User: The target is a bacterial restriction endonuclease domain-containing protein.

Target sequence: MQISLRKKRVNMEISQLLVPNYGRNNLEWSIDDNWIMINEFKLPKGWVNKRIDSPLYNKPLTPLLIEIPSGYPNVAPQNFYAEQKLQCGTDFITHYFDRPGSGIPSINKYTEHGWAWLCIHIKAWDNKTNFAKGDNLLTICKLIFDILSDKRNARRNFYG

Starting minibinder: MTEEERKKELVRLMKKARKSNDEEIQQEIYDVEKEVAKNGSRESRILMAMLKSVLRGKGFKKIN

Here is the predicted structure of the unmutated complex.
């Protein structure tokens, strides 16, 4: 069994970047199925999980699943899943971070099971051979946090 | 089990797990995990990961 350079890089990013930042017990992943889960992703100030039947109800936490595209690291991750009913003030999280009028349905194979589909259109993706000096799986997680922290910037950068 | 039946079972167990953490549901989850590992699609395996995440949120951090 051979591990591609892509899979080796993803393994290194998990072990060297995600584990130190989120904790090994807070992470699940599948290299072969191209996803990473942060089981308790901390939300920025003002956000709370309002899903009444969630174990994380009333906590500033959500699971966050990240799909890793087949072209990673040359292609940035674009698809993420979090719990429905994340709320900040009077606004609930949307699948397009409040991009109304797109005509794109928010429904996919996971949304009827209580998961919100989140899509990020990243305008500047700068991967480097030394992943610590460029964009990587950790910078994506930090971008998601930053987007949630400032909805004006998030709305300018999200397309469904 | 067909893929549609696996997905329906995972959805049913996910709803049940969100409302309960008793030992009976853990056995049902173990049984479906084996079925998904043997016969499931990538979609079913992702649904399985989502189900396990729900259980970890209830304090069950190691589920086999």
């Amino acid at each position: 069994m051979q591990i591609s350079l892509r899979k080796k890089r993803v393994n290194m990013e998990i072990s060297q970047l995600l584990v130190p930042n989120y904790g090994r017990n807070n992470l699940e992943w599948s290299i072969d199925d191209n996803w990473i889960m942060i089981n308790e992703f901390k939300l920025p100030k003002g956000w709370v999980n309002k899903r009444i039947d969630s174990p994380l109800y009333n906590k500033p936490l959500t699971p966050l699943l990240i799909e890793i595209p087949s072209g990673y690291p040359n292609v940035a991750p674009q698809n993420f899943y979090a719990e429905q009913k994340l709320q900040c003030g009077t606004d609930f999280i949307t699948h397009y971070f409040d991009r109304p009028g797109s005509g794109i349905p928010s429904i996919n194979k996971y949304t009827e099971h209580g998961w919100a589909w989140l899509c990020i259109h990243i305008k500047a993706w700068d991967n480097k051979t030394n992943f610590a000096k460029g964009d990587n799986l950790l910078t994506i997680c930090k971008l998601i946090f930053d987007i949630l922290s400032d909805k004006r910037n998030a709305r300018r950068n999200f397309y469904g | 089990m067909t893929e549609e039946e696996r997905k329906k079972e995972l959805v049913r167990l996910m709803k049940k797990a969100r409302k309960s953490n008793d030992e009976e549901i853990q056995q049902e989850i173990y049984d479906v995990e084996k079925e998904v590992a043997k016969n499931g699609s990538r979609e079913s395996r992702i649904l399985m990961a989502m189900l396990k995440s729900v259980l970890r949120g209830k304090g069950f951090k190691k589920i086999n």

Every structure and binding effect here is a computed prediction, a plausible guess rather than a measurement.

The first trial is R56->T in the binder's third helix. R56 salt-bridges target E28, hydrogen-bonds to the N25 backbone and rests against N39. Should it go into affinity maturation?

Advisor: No; it is predicted to undermine binding. T56 only grazes target N39, probably lacking the length and charge to engage E28. The starting design remains the baseline.

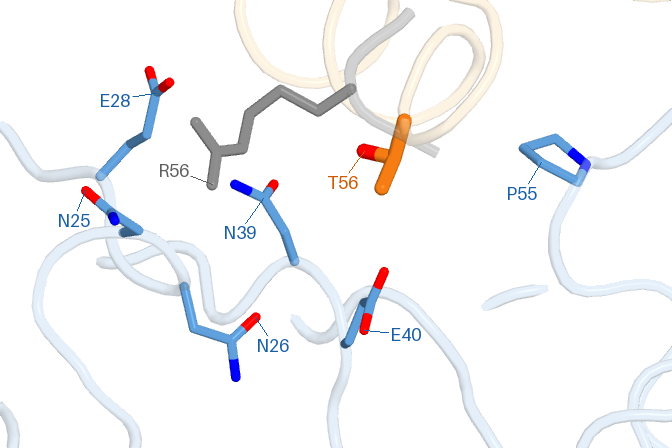
R56->T near target N25, E28 and N39, with the old side chain gray, the new one orange and target residues blue. In every panel, a dashed line is a polar contact in that particular model; the text goes by what most predictions agree on, which may be fewer bonds.

User: Binder M50 nestles against target L65, Y81, Y110 and W115. In what direction, if any, would M50->W with R56->E move binding?

Advisor: Sharply downward, in the prediction. No reliable pose emerges. Tryptophan may crowd this hydrophobic patch and glutamate may repel target E28, but their effects cannot be separated.

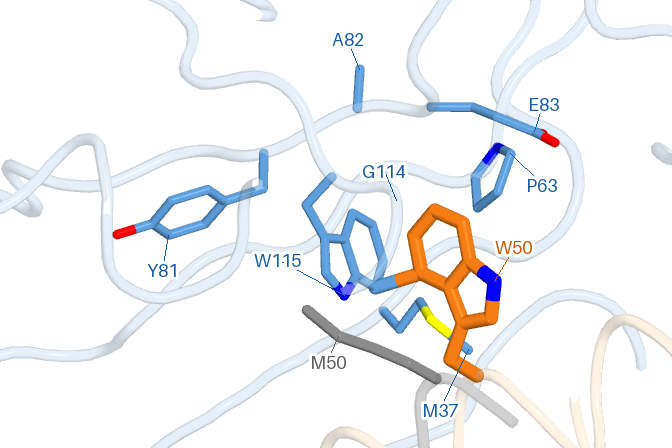
M50->W near target M37, Y81 and W115.

User: Binder I46 lies against target W35 and Y110, while K58 brushes target P55. Does I46->N with K58->Y leave binding intact?

Advisor: No, predicted binding is severely impaired. The binder's placement is uncertain, though polar asparagine plausibly suits those aromatic rings poorly.

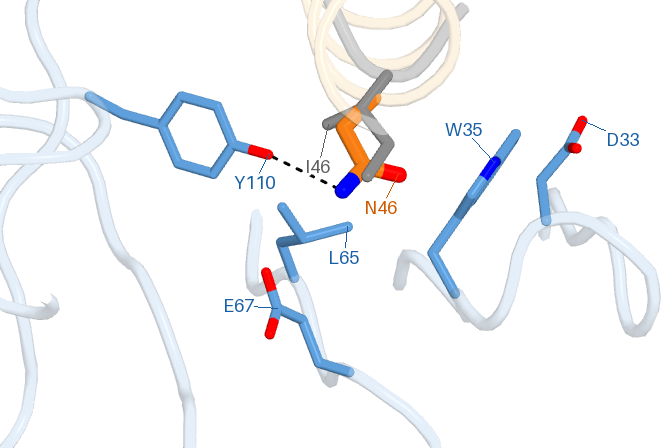
I46->N near target W35, L65 and Y110.

User: Binder R18, in the first helix, salt-bridges target E83 and touches D53 and the like-charged R51. Binder E43 meets target K109 and Y110, binder L47 also meets that tyrosine, and binder S53 touches target M37 and hydrogen-bonds to N39. Evaluate R18->V, E43->A, L47->P and S53->E together: better, worse or equivalent?

Advisor: A far worse binder, as modelled. The new contacts are unresolved. Proline may disrupt the third helix, compounding the removal of polar contacts.

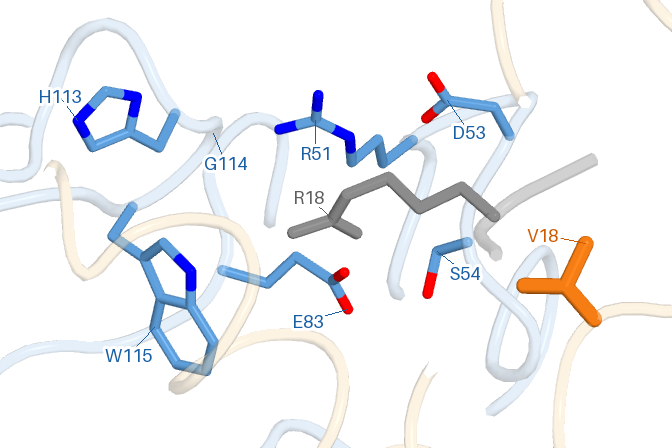
R18->V near target R51, D53 and E83, with the variant laid onto the baseline's pose.

User: Binder R42 salt-bridges target E67 and leans on D33, hydrogen-bonding to its backbone. Tell me plainly whether R42->K, with R18->D beside target E83, helps or harms.

Advisor: It harms predicted binding. K42 still touches target D33 but loses the hydrogen bond and salt bridge, and D18 hardly reaches target R51 and D53. Arginine's reach and charge may suit both acidic sites.

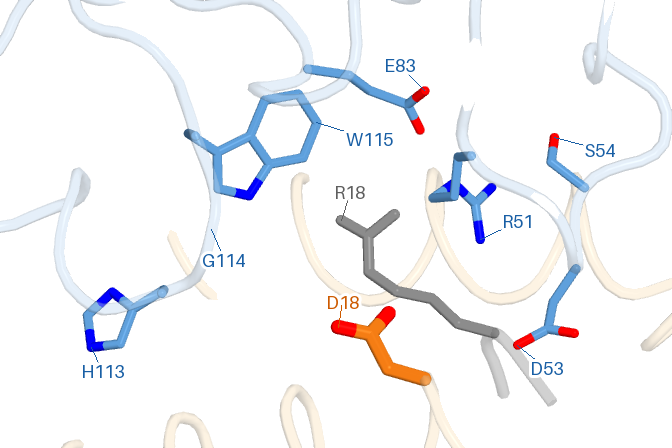
R18->D near target R51, D53 and E83.

User: Is M50->I, at the target's hydrophobic patch, with K58->Q, beside target P55, an improvement or a regression over the baseline?

Advisor: A large predicted regression, with no dependable pose. Both tested replacements of M50 fare badly, suggesting that flexible methionine fits best, although neither is tested alone.

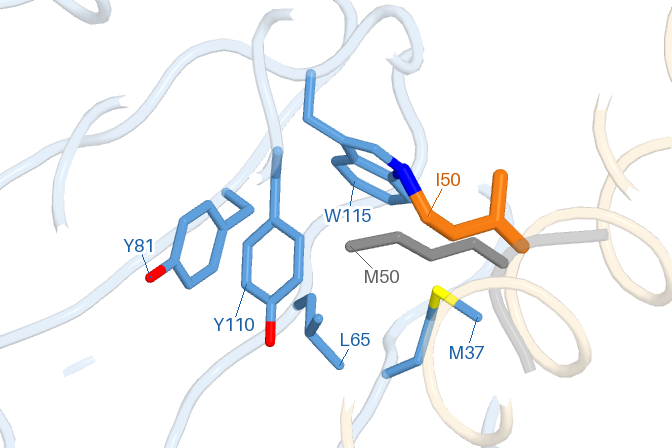
M50->I near target L65, Y81, Y110 and W115.

User: Binder E43 and I46 flank target Y110, while binder G57 and K58 skim target P55. Should E43->D, I46->V, G57->F and K58->E go into affinity maturation?

Advisor: No; the set is expected to weaken binding. D43 salt-bridges target K109 and V46 keeps its aromatic neighbours, but F57 and E58 make no lasting contact. Binder R42 also comes close to target K109, so repulsion may contribute.

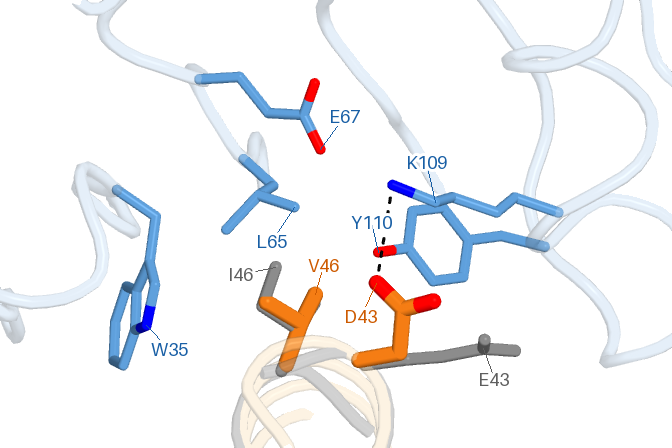
I46->V and E43->D near target W35, K109 and Y110.

User: Which way would R42->N, L47->I, R56->G and K58->E move binding? The old residues' target partners include E67, Y110, E28 and P55, respectively.

Advisor: Downward, by the prediction. The pose is too uncertain to read, but removing arginines that pair with target acids is a plausible cause.

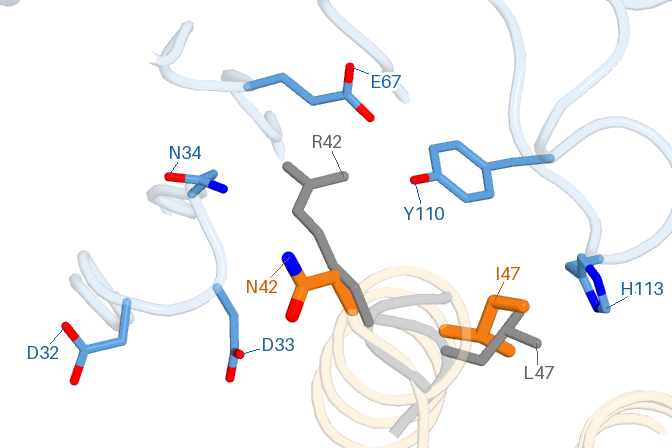
R42->N and L47->I near target D33, E67 and Y110.

User: Does R18->F with R56->D leave binding intact? These arginines pair with target E83 and E28.

Advisor: No, computed binding suffers greatly, and no trustworthy pose appears. Neither replacement can form those salt bridges, and D56 may repel target E28.

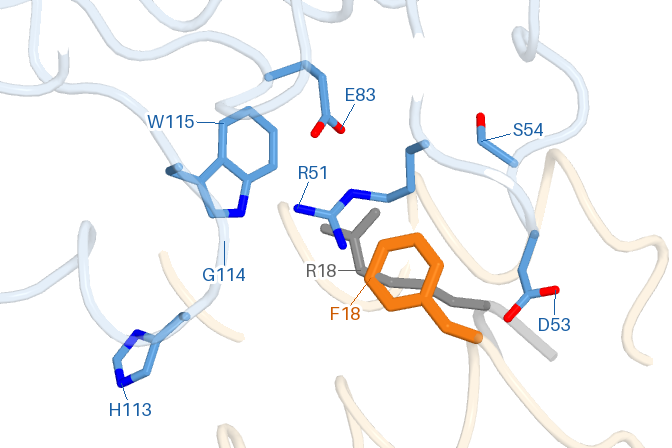
R18->F near target D53, E83 and H113.

User: Binder V11, in the first helix, rests on target H113. Evaluate V11->A: better, worse or equivalent?

Advisor: A better binder, as predicted, and the new baseline. A11 touches target E112, while binder M14 settles against target H113. The smaller side chain may let this helix sit more snugly.

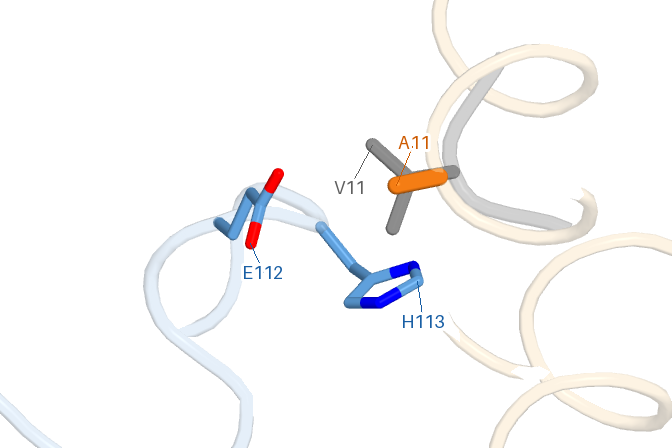
V11->A near target E112 and H113.

User: Binder R18 now salt-bridges target D53 and E83, touches R51 and hydrogen-bonds to the H113 backbone. Plainly, does R18->H help or harm?

Advisor: It harms modelled binding. H18 hydrogen-bonds to target R51 and the D53 backbone, but the salt bridges vanish, as do the contacts of binder A11 and M14. Shorter, mostly neutral histidine seems a poor substitute beside these acids.

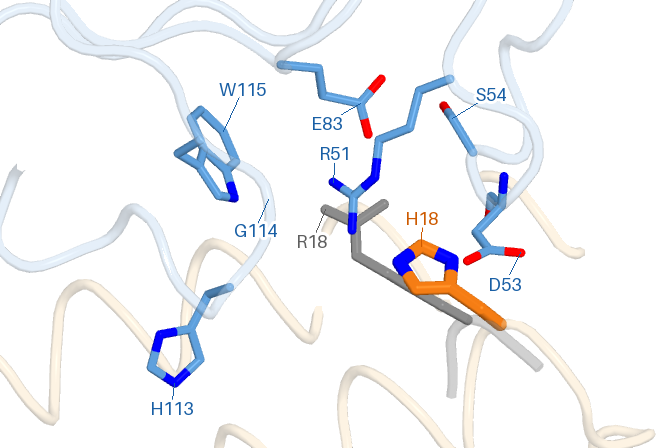
R18->H near target R51, D53 and E83.

User: Binder L10 grazes target H113, R45 salt-bridges target D33, I46 meets target W35 and Y110, and G57 skims target P55. Are L10->V, R45->H, I46->S and G57->S together an improvement or a regression?

Advisor: A large predicted regression. H45 hydrogen-bonds to target D33, S46 to target E67, and S57 touches target P55. However, S46 leaves target W35, binder V10, A11 and M14 disengage, and binder R42 loses its backbone hydrogen bond. The new polar contacts apparently cannot compensate.

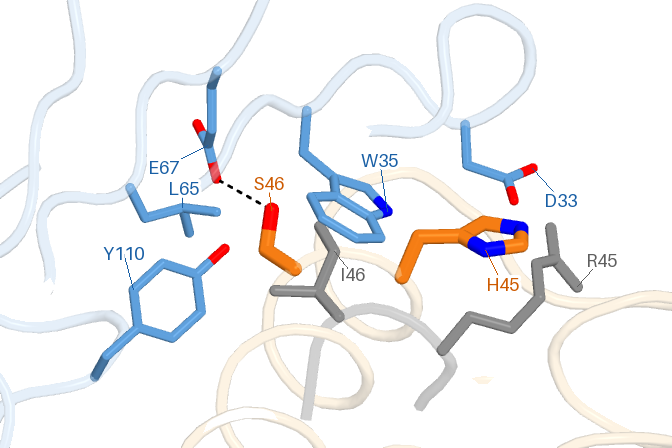
I46->S and R45->H near target D33, W35 and E67.

User: Binder L51 has no stable target contact, and G57 only just reaches target P55. Should L51->I with G57->A go into affinity maturation?

Advisor: Yes; the pair is predicted to boost binding and joins the baseline. A57 sits against target P55 and L56, while I51 stays unengaged. Binder A11 and R18 stop packing against target E112 and R51, respectively. Alanine may add hydrophobic contact and steady the helix, though its effect is not isolated.

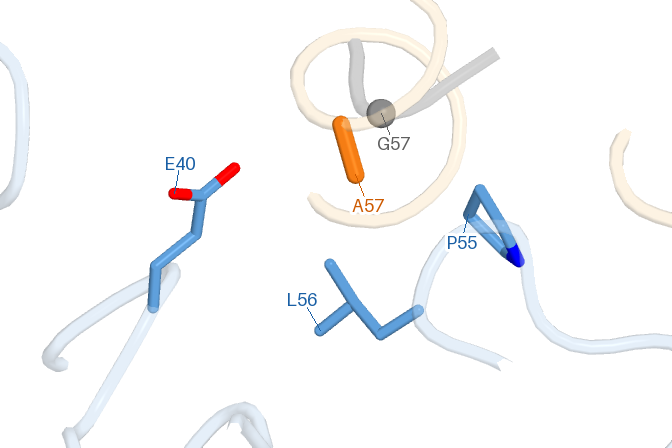
G57->A near target P55 and L56.

User: Binder L47 touches target Y110 and H113, whereas binder S44, M48 and the loop residue K62 lack consistent target contacts. In what direction would S44->T, L47->I, M48->A and K62->G move binding?

Advisor: Upward, in the prediction, so all four enter the baseline. I47 keeps the same partners and the others gain none, so the contacts do not explain the improvement.

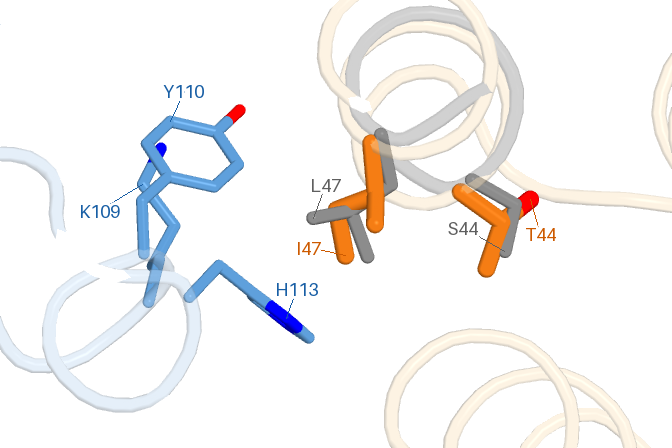
L47->I and S44->T near target Y110 and H113.

User: Does R18->Q with I47->E leave binding intact? The arginine bridges to target D53 and E83, and the isoleucine meets target Y110 and H113.

Advisor: No, it impairs predicted binding. E47 keeps those neighbours, and Q18 still reaches target D53 and the H113 backbone, but without salt bridges. That loss, or an acid against aromatic rings, could be responsible.

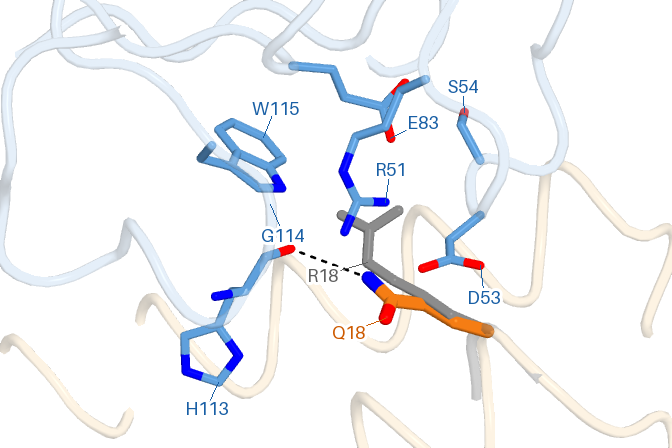
R18->Q near target D53, E83 and H113.

User: Binder R45 and R56 salt-bridge target D33 and E28. Evaluate R45->Q with R56->E: better, worse or equivalent?

Advisor: A far worse binder, as computed, with no settled placement. Both positive charges disappear, and glutamate probably repels target E28.

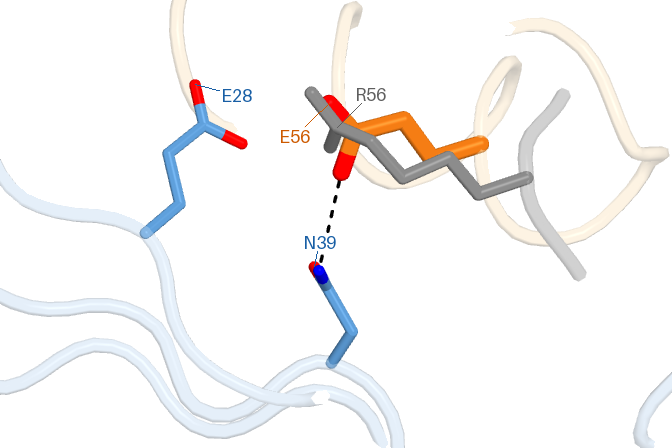
R56->E near target E28 and N39.

User: Binder R42 and R45 both hold target D33, and the former also reaches target E67. Tell me plainly whether R42->G with R45->K helps or harms.

Advisor: It is expected to harm binding. Both new residues merely brush target D33, and binder S53 leaves target M37. Binder I46 gains target L65 and binder K52 salt-bridges target E28, apparently too little to replace the arginines.

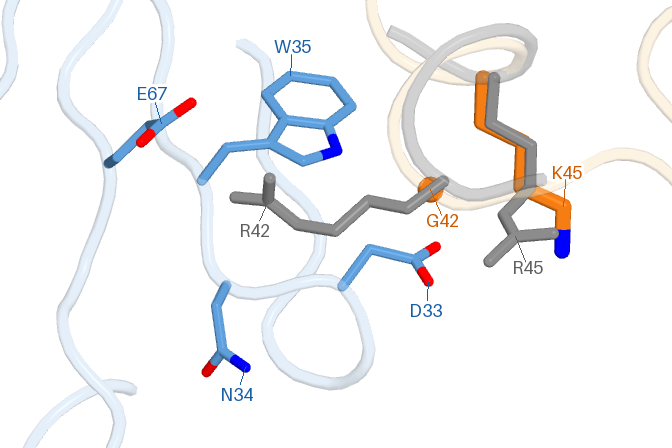
R42->G and R45->K near target D33 and E67.

User: Binder I46 rests on target W35 and Y110, and binder V54 on target P55. Is I46->K with V54->I an improvement or a regression?

Advisor: A large regression in predicted binding. I54 retains target P55. K46 retains target W35, hydrogen-bonds to Y110 and salt-bridges E67, but approaches the target's positive K109. Binder R42 loses target E67 and shifts its hydrogen bond from D33 to D32, suggesting that lysine competes for an already paired acid.

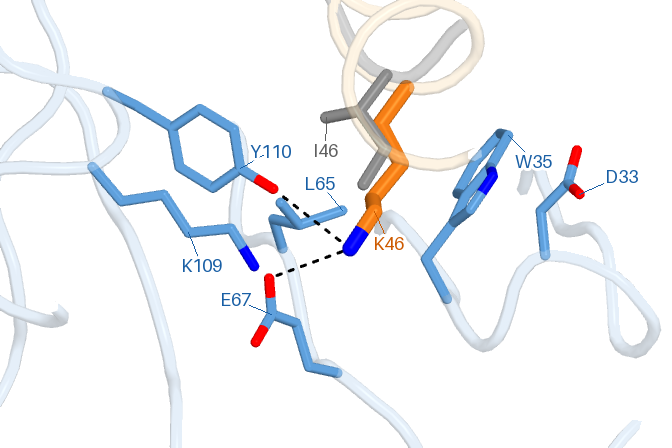
I46->K near target W35, E67, K109 and Y110.

User: Which design is best overall, and what does this target want?

Advisor: The best carries V11->A, S44->T, L47->I, M48->A, L51->I, G57->A and K62->G. It is predicted to bind far better than the start, with a confidently modelled interface.

Final sequence: MTEEERKKELARLMKKARKSNDEEIQQEIYDVEKEVAKNGSRETRIIAAMIKSVLRAKGFKGIN

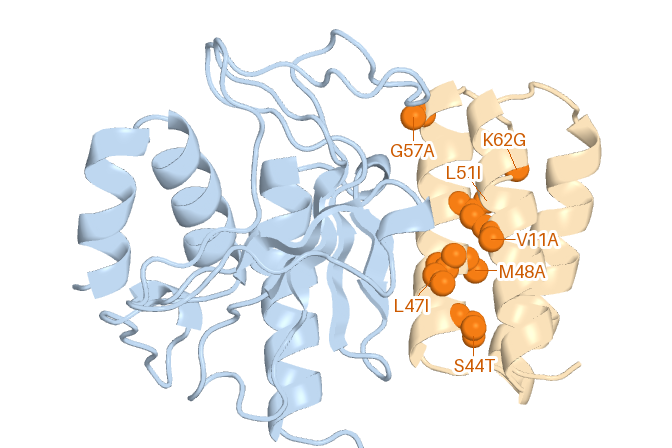
The final complex, with the target pale blue, the binder pale orange and side chains differing from the start as orange spheres.

The predictions favor a hydrophobic face on the binder's third helix, with I46, I47, A49 and M50 covering target W35, Y110, H113 and W115. Around it they favor arginines facing acids: R18 at target D53 and E83, R42 at target E67, R45 at target D33 and R56 at target E28. Single mutations support R18 and R56 most directly.

Small side chains appear useful elsewhere. Binder A11 accompanies M14's contact with target H113, binder A57 fits against target P55 and L56, and binder S53 hydrogen-bonds to target N39.

The predictions disfavor replacing those arginines, especially with an acid at binder position 56. They also weigh against polar or charged residues at 46, tryptophan or isoleucine at 50, and proline or glutamate at 47, although these warnings rest on combined mutations.